# Mutating a minibinder against an Oenococcus oeni thioesterase domain-containing protein

The target was a thioesterase domain-containing protein from Oenococcus oeni.

Target sequence: MNNELAFFLYVTNYIEVESKLLFMNVYDALKIRFVKIDKDQTILEIPITDAILQPAGIIHGGINAFMAEAAASIAAKENVSEDKTVLGLSVNTNQIRPVSLKTGNALQAVAIPEHRGRTTQVWSVKTYVDGIGKATTVSTVTLYIKDK

Starting minibinder: SSLTINLRYRLRMAVDFFKNNGDKSEEEKKEVKELIARSRKVLEEAKEALKKSSSETDKEMEEYLKILEDYLDELEEALEKQ

Modelled complex:
């Protein structure tokens, strides 16, 4: 690694760390990564760690629902103008396969559109361990669109 | 680009958090001003270092620096509107 690349990495990390000290939010706290965000698809990723497990050692169902709502909300916002806000109306999550520390390293939530209307949007969200294999949950998320 | 999407959205969330959360005391405004000042100084040093570089990664580094600069500009604008 040359000195210029090392210094560049220091600069970006410095600004991010200093910003987090003042503006930490739930995405920072859960270490969620924004893998892909566009009008037709959103992919979020959360590390599989003790912090998201319920006492029986599998990912808490609420985390799965959170990831679905988050992915859908972000995707819906990409489909509206800046003068609009997006509000979650409902999240329906079916827990299909349990996920533990042994299952993999990260859980991805992949949102795809079902309906993109003027006042409502509906998104389908599936979760996958390490981005491969069979979905571990399937969710439907309904969002309401209003003026800011 | 896709390489920088995580950085862009994390910083956008930080700006939104600042805009939307809590009354801003003069102490808090001072802390944000100091963050901006320190960050701009470090950013300028990185820009100068990049001018000396002939690395094939220069384009990606330029994009990262632009994202950081845009973030600082947005944060400063939000601070002035408080």
């Amino acid at each position: 690694m040359n000195n210029e690349l090392a210094f560049f990495l220091y600069v970006t990390n410095y600004i991010e760390v200093e910003s987090k000290l003042l503006f930490m939010n739930v995405y920072d706290a859960l270490k969620i990564r924004f893998v892909k965000i566009d009008k037709d698809q959103t992919i979020l990723e959360i590390p599989i760690t003790d912090a998201i497990l319920q006492p029986a050692g599998i990912i808490h169902g609420g985390i799965n629902a959170f990831m679905a709502e988050a992915a859908a909300s972000i995707a819906a916002k990409e489909n509206v103008s800046e003068d609009k806000t997006v509000l979650g109306l409902s999240v329906n999550t079916n827990q299909i396969r349990p996920v533990s520390l042994k299952t993999g390293n990260a859980l991805q939530a992949v949102a795809i559109p079902e309906h993109r209307g003027r006042t409502t949007q509906v998104w389908s969200v599936k979760t996958y361990v390490d981005g491969i294999g069979k979905a571990t949950t399937v969710s439907t998320v309904t969002l309401y669109i209003k003026d800011k | 680009s896709s390489l920088t999407i995580n950085l862009r959205y994390r910083l956008r969330m930080a700006v939104d958090f600042f805009k939307n959360n809590g009354d801003k005391s003069e102490e808090e405004k001072k802390e944000v001003k100091e963050l901006i000042a320190r960050s701009r100084k470090v950013l300028e040093e990185a820009k100068e270092a990049l001018k000396k570089s002939s690395s094939e990664t220069d384009k990606e580094m330029e994009e990262y620096l632009k994202i950081l600069e845009d973030y600082l500009d947005e944060l400063e604008e939000a601070l002035e509107k408080q």

Nothing was measured at the bench; all structures and effects on binding are a model's predictions.

1. The first mutant put R10Y and F17Y into the binder's first helix. Predicted binding was greatly reduced relative to the starting design, our template. R10 had formed a salt bridge with target D28 and lain against target F34, while F17 had rested on target F23 and N25. The mutant could not be placed reliably. Losing the charge at position 10 may have mattered, but we could not separate the mutations, and the template stayed.

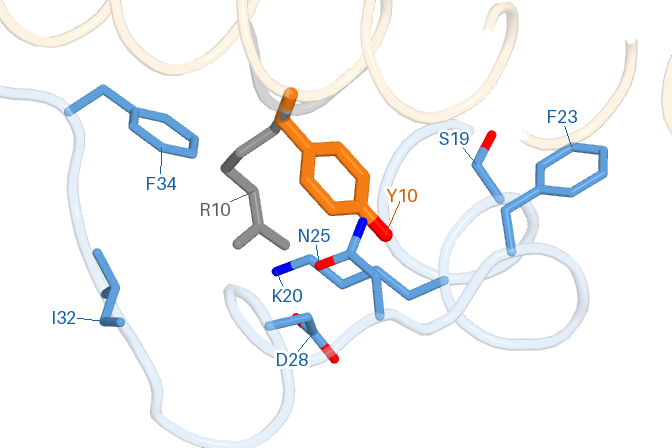
R10Y near target K20, D28 and F34, with the old side chain in gray, the new one in orange and target residues in blue. Only one of the repeated predictions is pictured each time, with dashes for its possible hydrogen bonds; the text goes by what most predictions agree on, which may be fewer bonds.

2. E45R in the second helix and Y64F in the third left predicted binding essentially unchanged, so we kept the template. Arginine leaned on target F7 as glutamate had, suggesting a contact that did not depend on charge. F64 gave up the tyrosine's steady hold on target F8 and T12, while binder R10 gained a salt bridge to target E16.

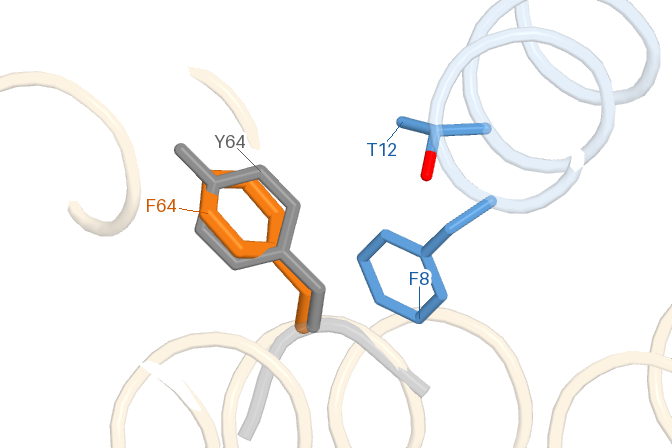
Y64F beside target F8 and T12.

3. F17T with R38F was predicted to be severely damaging, and was set aside. Threonine replaced the ring that had covered target F23 and N25, and phenylalanine could reproduce neither R38's hydrogen bond to target Y14 nor its salt bridge to target E18. With no trustworthy model of the complex, either loss could have been responsible.

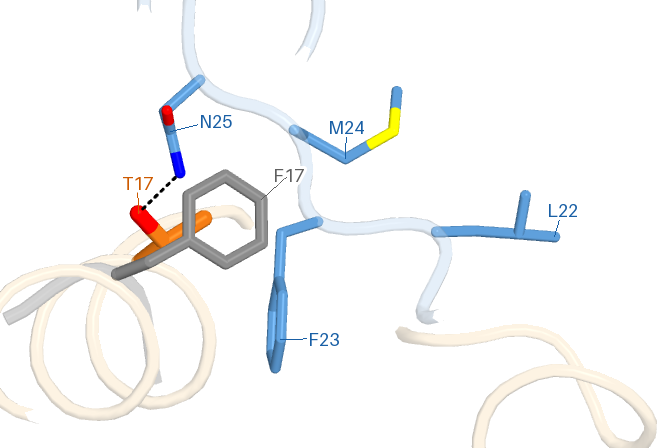
F17T and target L22, F23, M24 and N25.

4. The combination of A14Q and L75I was predicted to be tolerated, without displacing the template. Both binder positions kept their contact with target F23, and the longer Q14 also reached target D28 with a hydrogen bond. There seemed to be room for more than alanine at position 14, although the pair brought no net gain.

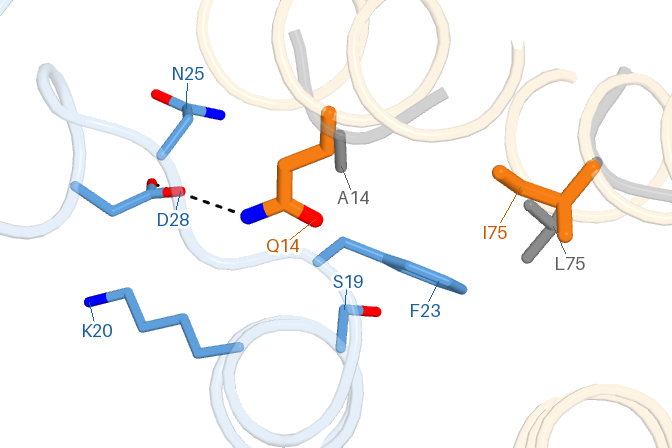
A14Q and L75I with target S19, K20, F23, N25 and D28.

5. With R38L and L75E, the mutant came out far behind in the prediction and was dropped. Leucine removed R38's polar links to target Y14 and E18, and glutamate put a charge where L75 had met the ring of target F23. Burying an unpaired charge is usually costly, but the binding mode was too uncertain to confirm that explanation.

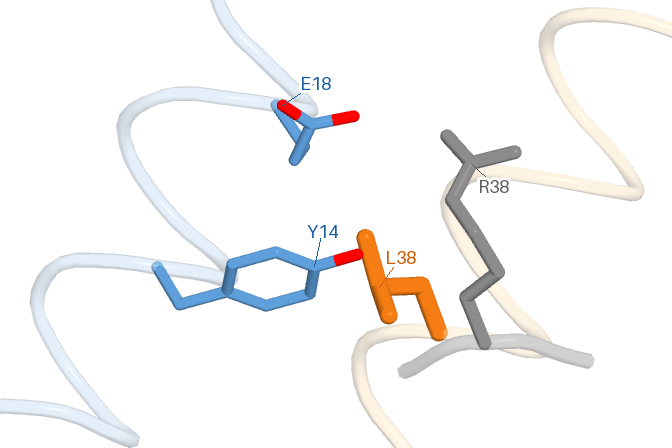
R38L, overlaid on the template's pose, with target Y14 and E18.

6. For F17M and L35R, predicted binding was weaker than the template's. M17 retained target F23 and N25 and added M24. R35 formed a salt bridge with target E18 and touched L21 and L22, but lost leucine's contact with F23. Binder V32 also left F23, and R38 lost its hydrogen bond to target Y14. The new charge pair apparently could not offset those losses.

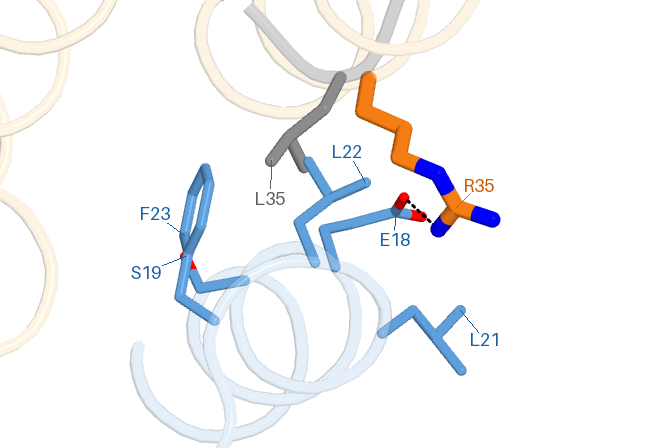
L35R among target E18, S19, L21, L22 and F23.

7. A46R together with Y71L was predicted to destabilize the complex badly. The small A46 had sat against target V11, where arginine might not fit. Y71 had lain on target I15 and S19 and hydrogen-bonded to the serine, which a leucine side chain cannot do. No dependable pose emerged to distinguish these explanations, and neither mutation was kept.

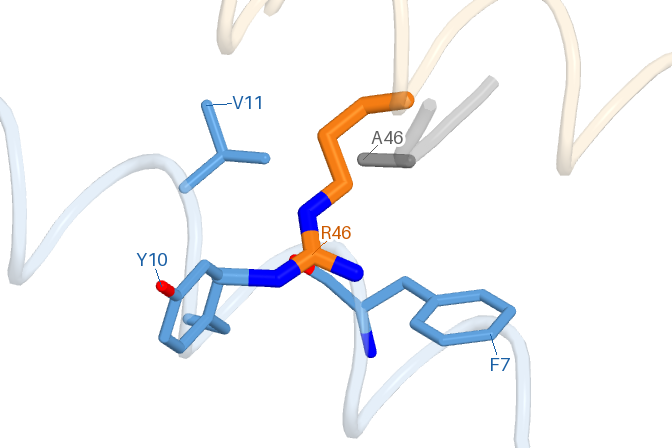
A46R facing target F7, Y10 and V11.

8. Next came N6Q in the first helix and E45D in the second, and predicted binding was reduced. Q6 preserved asparagine's hydrogen bond to the backbone of target F34 and added contact with target R33. The shorter D45 only grazed target F7. That lost reach may have contributed, though the contacts did not fully explain the decline. The template was retained.

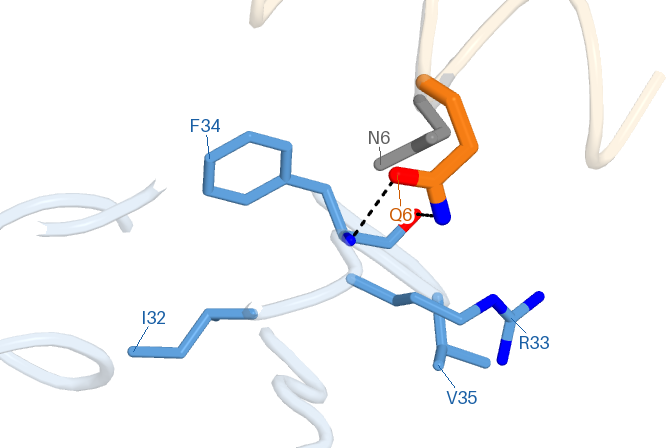
N6Q alongside target I32, R33, F34 and V35.

9. The mutant carrying L35E and the loop mutation S53V came out behind in the prediction. V53 made fuller contact with target E4 than serine had. E35, however, lost target F23 and brought a negative charge close to target E18, while binder R38 lost its bonds to target Y14 and E18. As with arginine, a charge seemed a poor substitute for leucine here, and the template stood.

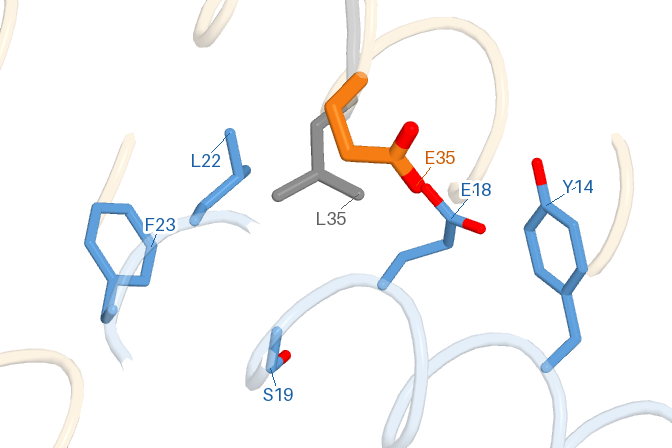
L35E with target Y14, E18, S19, L22 and F23.

10. Pairing F17Y with E45I made no appreciable difference to predicted binding, and the template remained. Y17 held on to target F23 but not N25, I45 took over the contact with target F7, and binder Y64 gained a hydrogen bond to target E16. Since F17Y was tolerated here, R10Y became the likelier cause of the first mutant's large drop.

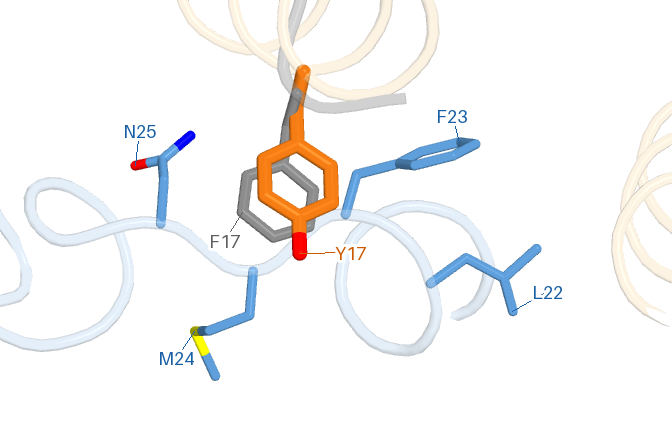
F17Y next to target L22, F23, M24 and N25.

11. Y9Q and R38K were together predicted to be damaging, and were not adopted. Q9 still met target F34 and I37 but lost the tyrosine's contact and hydrogen bond with target E78. K38 kept the positive charge, yet it made no salt bridge to target E18 and merely brushed Y14. Charge alone apparently did not reproduce arginine's role, though either mutation could have caused the decline.

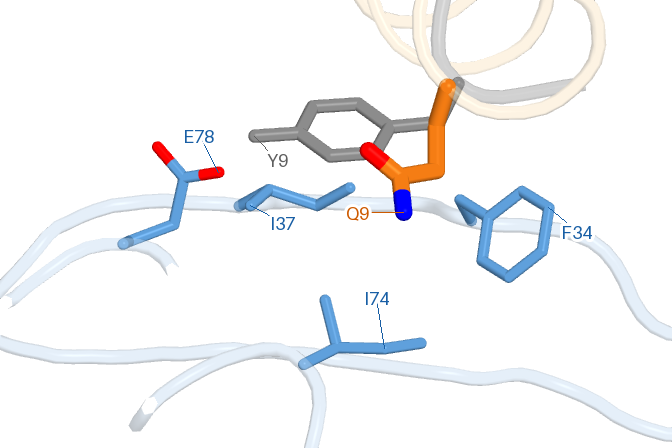
Y9Q near target F34, I37, I74 and E78.

12. With Y9I and Y64I, predicted binding was about the same, so the template did not change. I9 retained only target I37, and I64 scarcely reached target T12. Elsewhere, binder L50 found target F8, and R10 switched its salt bridge from target D28 to E16. Neither tyrosine looked essential, and neither did the hydrogen bond from position 9 to target E78.

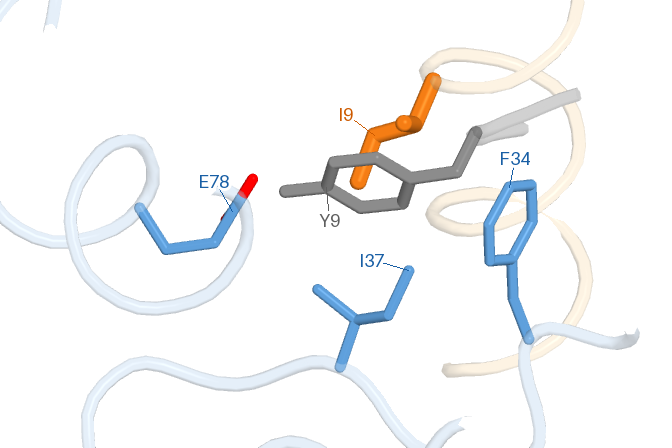
Y9I with target F34, I37 and E78.

13. Y64L combined with Y71L was predicted to destabilize the complex and was discarded. L64 still touched target F8, but L71 had no lasting contact in place of tyrosine's with target I15 and S19. Binder L35, S39 and A46 also lost target F23, I15 and V11, respectively. Position 64 had tolerated other mutations, so suspicion fell on Y71L, though it was never tested alone.

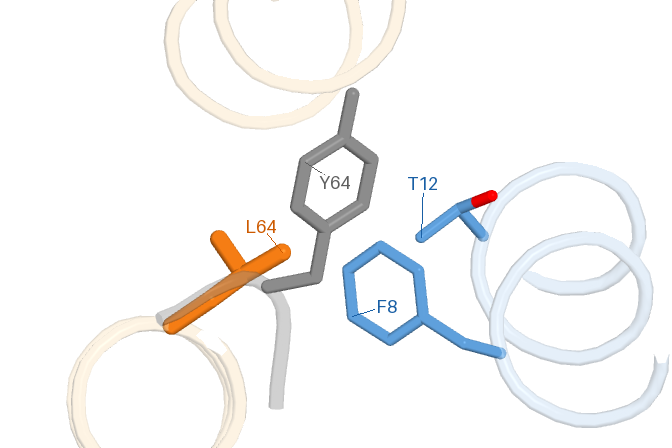
Y64L against target F8 and T12.

14. We then came to L35F and V42L, both in the second helix. Predicted binding was much stronger, and this mutant became the template. F35 traded target F23 for I15 and S19 while keeping E18 and L22. L42 kept target V11 and Y14 and extended to Y10. The larger hydrophobic side chains probably covered this target helix more completely, though their shares of the gain were unknown. Notice that the improvement came even though binder R38 lost its salt bridge to target E18.

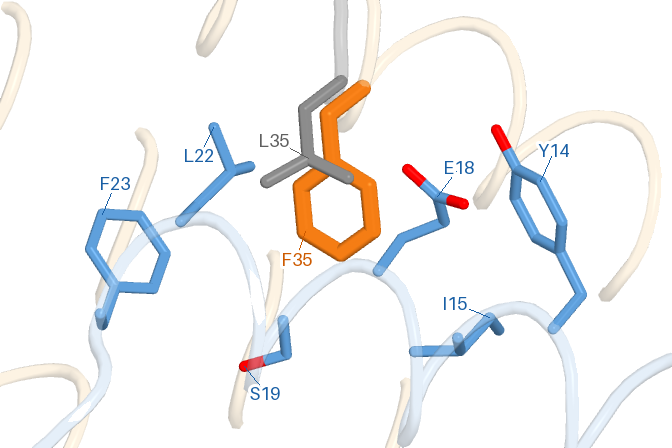
L35F amid target Y14, I15, E18, S19, L22 and F23.

15. Against this template, R10E with S39D came out far behind in the prediction and was not carried forward. E10 kept target F34 and formed a salt bridge with K20, but lay close to the negative E16. D39 kept target I15 but approached the negative E18. Binder F35 also lost target I15, and R38 lost target Y14. Repulsion from the target's glutamates was a plausible cause.

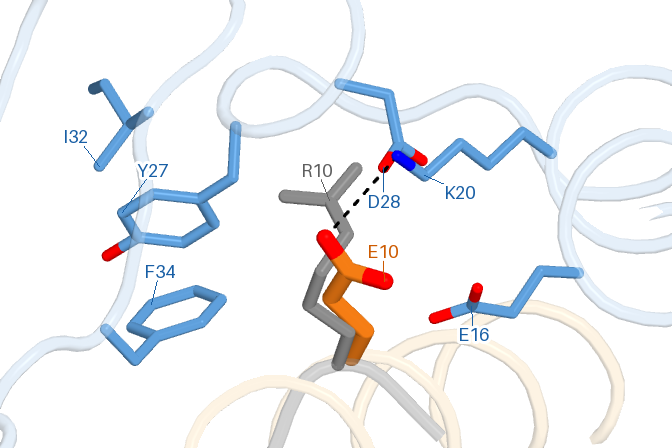
R10E among target E16, K20, Y27, D28, I32 and F34.

16. After E31G and S39I, both in the second helix, predicted binding was sharply reduced, and the template stayed. Position 31 hardly met target L22 before or after, while I39 added target Y14 to serine's contact with I15. Farther away, binder R10 lost target F34, and F17 lost target F23 and N25. The bulkier isoleucine may have shifted the binder, or glycine may have loosened the helix.

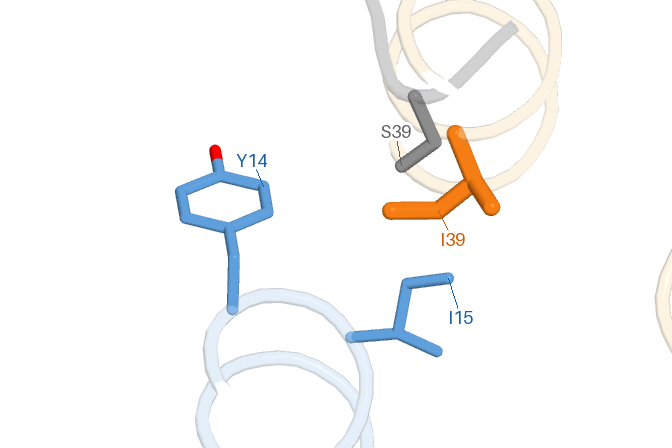
S39I beside target Y14 and I15.

17. Y9M and A14R, in the first helix, were jointly predicted to be advantageous, and this mutant became the template. M9 kept target F34 and I37 while giving up I74. Alanine at position 14 had touched only target F23. R14 kept that contact, lay along target S19 and K20, hydrogen-bonded to S19, and formed salt bridges with E16 and D28. A long, positive side chain seemed well suited to this acidic pair, although Y9M may also have contributed.

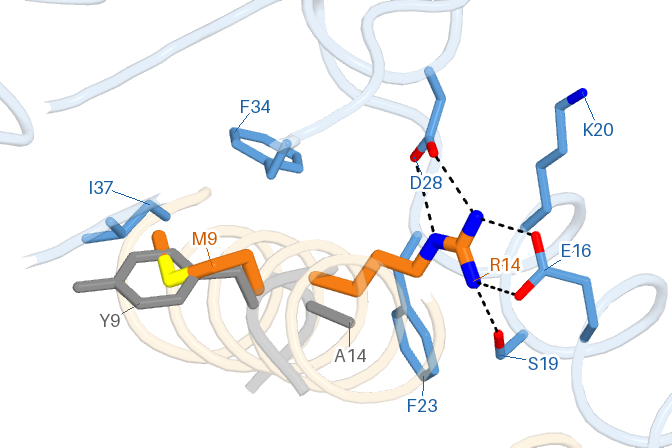
A14R and Y9M with target E16, S19, K20, F23, D28, F34 and I37.

18. R14Q, accompanied by L68V in the third helix, was predicted to be highly damaging, so both were dropped. Q14 kept target F23 and the hydrogen bond to S19 but lost the salt bridges to E16 and D28. The shorter V68 held target I15 but lost T12, and binder S39, L43 and A46 lost their contacts with target I15 or V11. This supported a role for arginine's charge, though thinner hydrophobic packing could also have mattered.

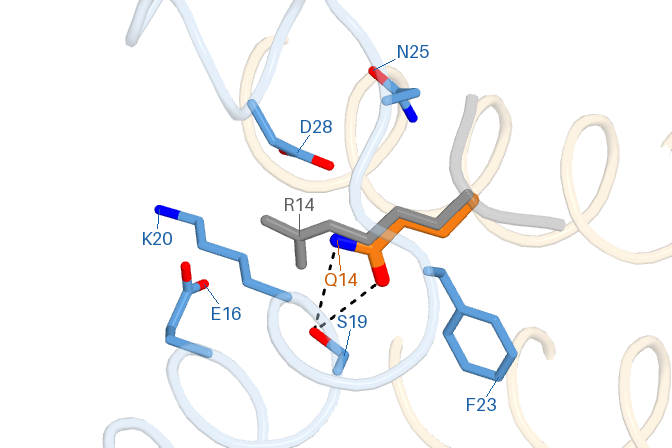
R14Q near target E16, S19, K20, F23, N25 and D28.

19. For A49M in the second helix and M61Q in the third, predicted binding was effectively unchanged, and we kept the template. M49 settled against target N3, E4 and F7, where alanine had made little contact, and Q61 touched target F8 as methionine had. Binder N6 lost target R33, and A46 lost target V11. Extra contact at this edge brought no evident net benefit.

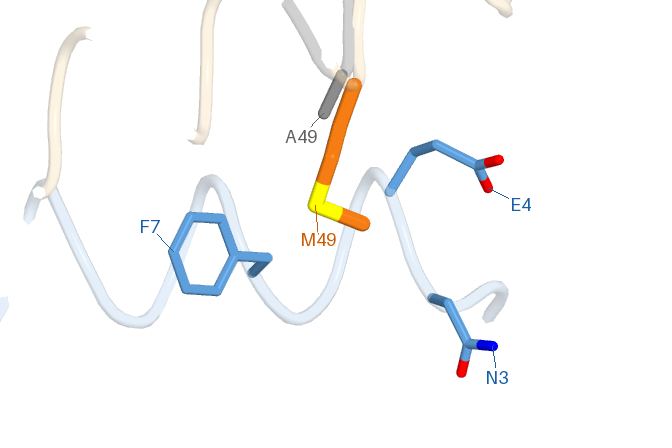
A49M by target N3, E4 and F7.

The best design overall was mutant 17, carrying Y9M, A14R, L35F and V42L. It was predicted to bind far better than the starting design, with a confidently modelled interface.

Final sequence: SSLTINLRMRLRMRVDFFKNNGDKSEEEKKEVKEFIARSRKLLEEAKEALKKSSSETDKEMEEYLKILEDYLDELEEALEKQ

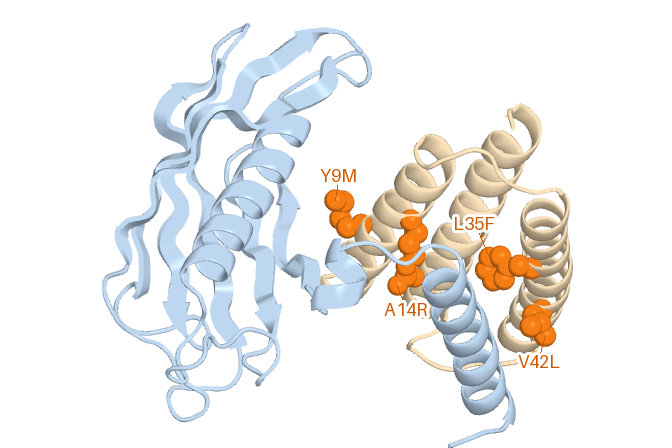
The whole final complex, with the target in pale blue, the binder in pale orange and side chains that differ from the start as orange spheres.

So what did this target want? With the caution that mutations always came in pairs, the predictions favored larger hydrophobic side chains at binder positions 35 and 42, phenylalanine and leucine, along the target helix from Y10 to L22. They also favored arginines at binder positions 10 and 14, facing target E16 and D28.

Around these, binder F17, F18, V32 and L75 gathered on target F23, L68 covered target T12 and I15, and N6 hydrogen-bonded to the backbone of target F34. Methionine or isoleucine served at binder position 9, against target I37. Binder R38 and Y71 looked worth keeping, since every mutant replacing either fell behind, while positions 45, 49, 61 and 64 accepted some variety.

The predictions argued against acidic side chains at binder positions 10, 39 and 75, and against either charge at 35. More tentatively, they disfavored bulk at 39 and 46, glycine at 31, and smaller side chains such as threonine at 17, aspartate at 45 and valine at 68.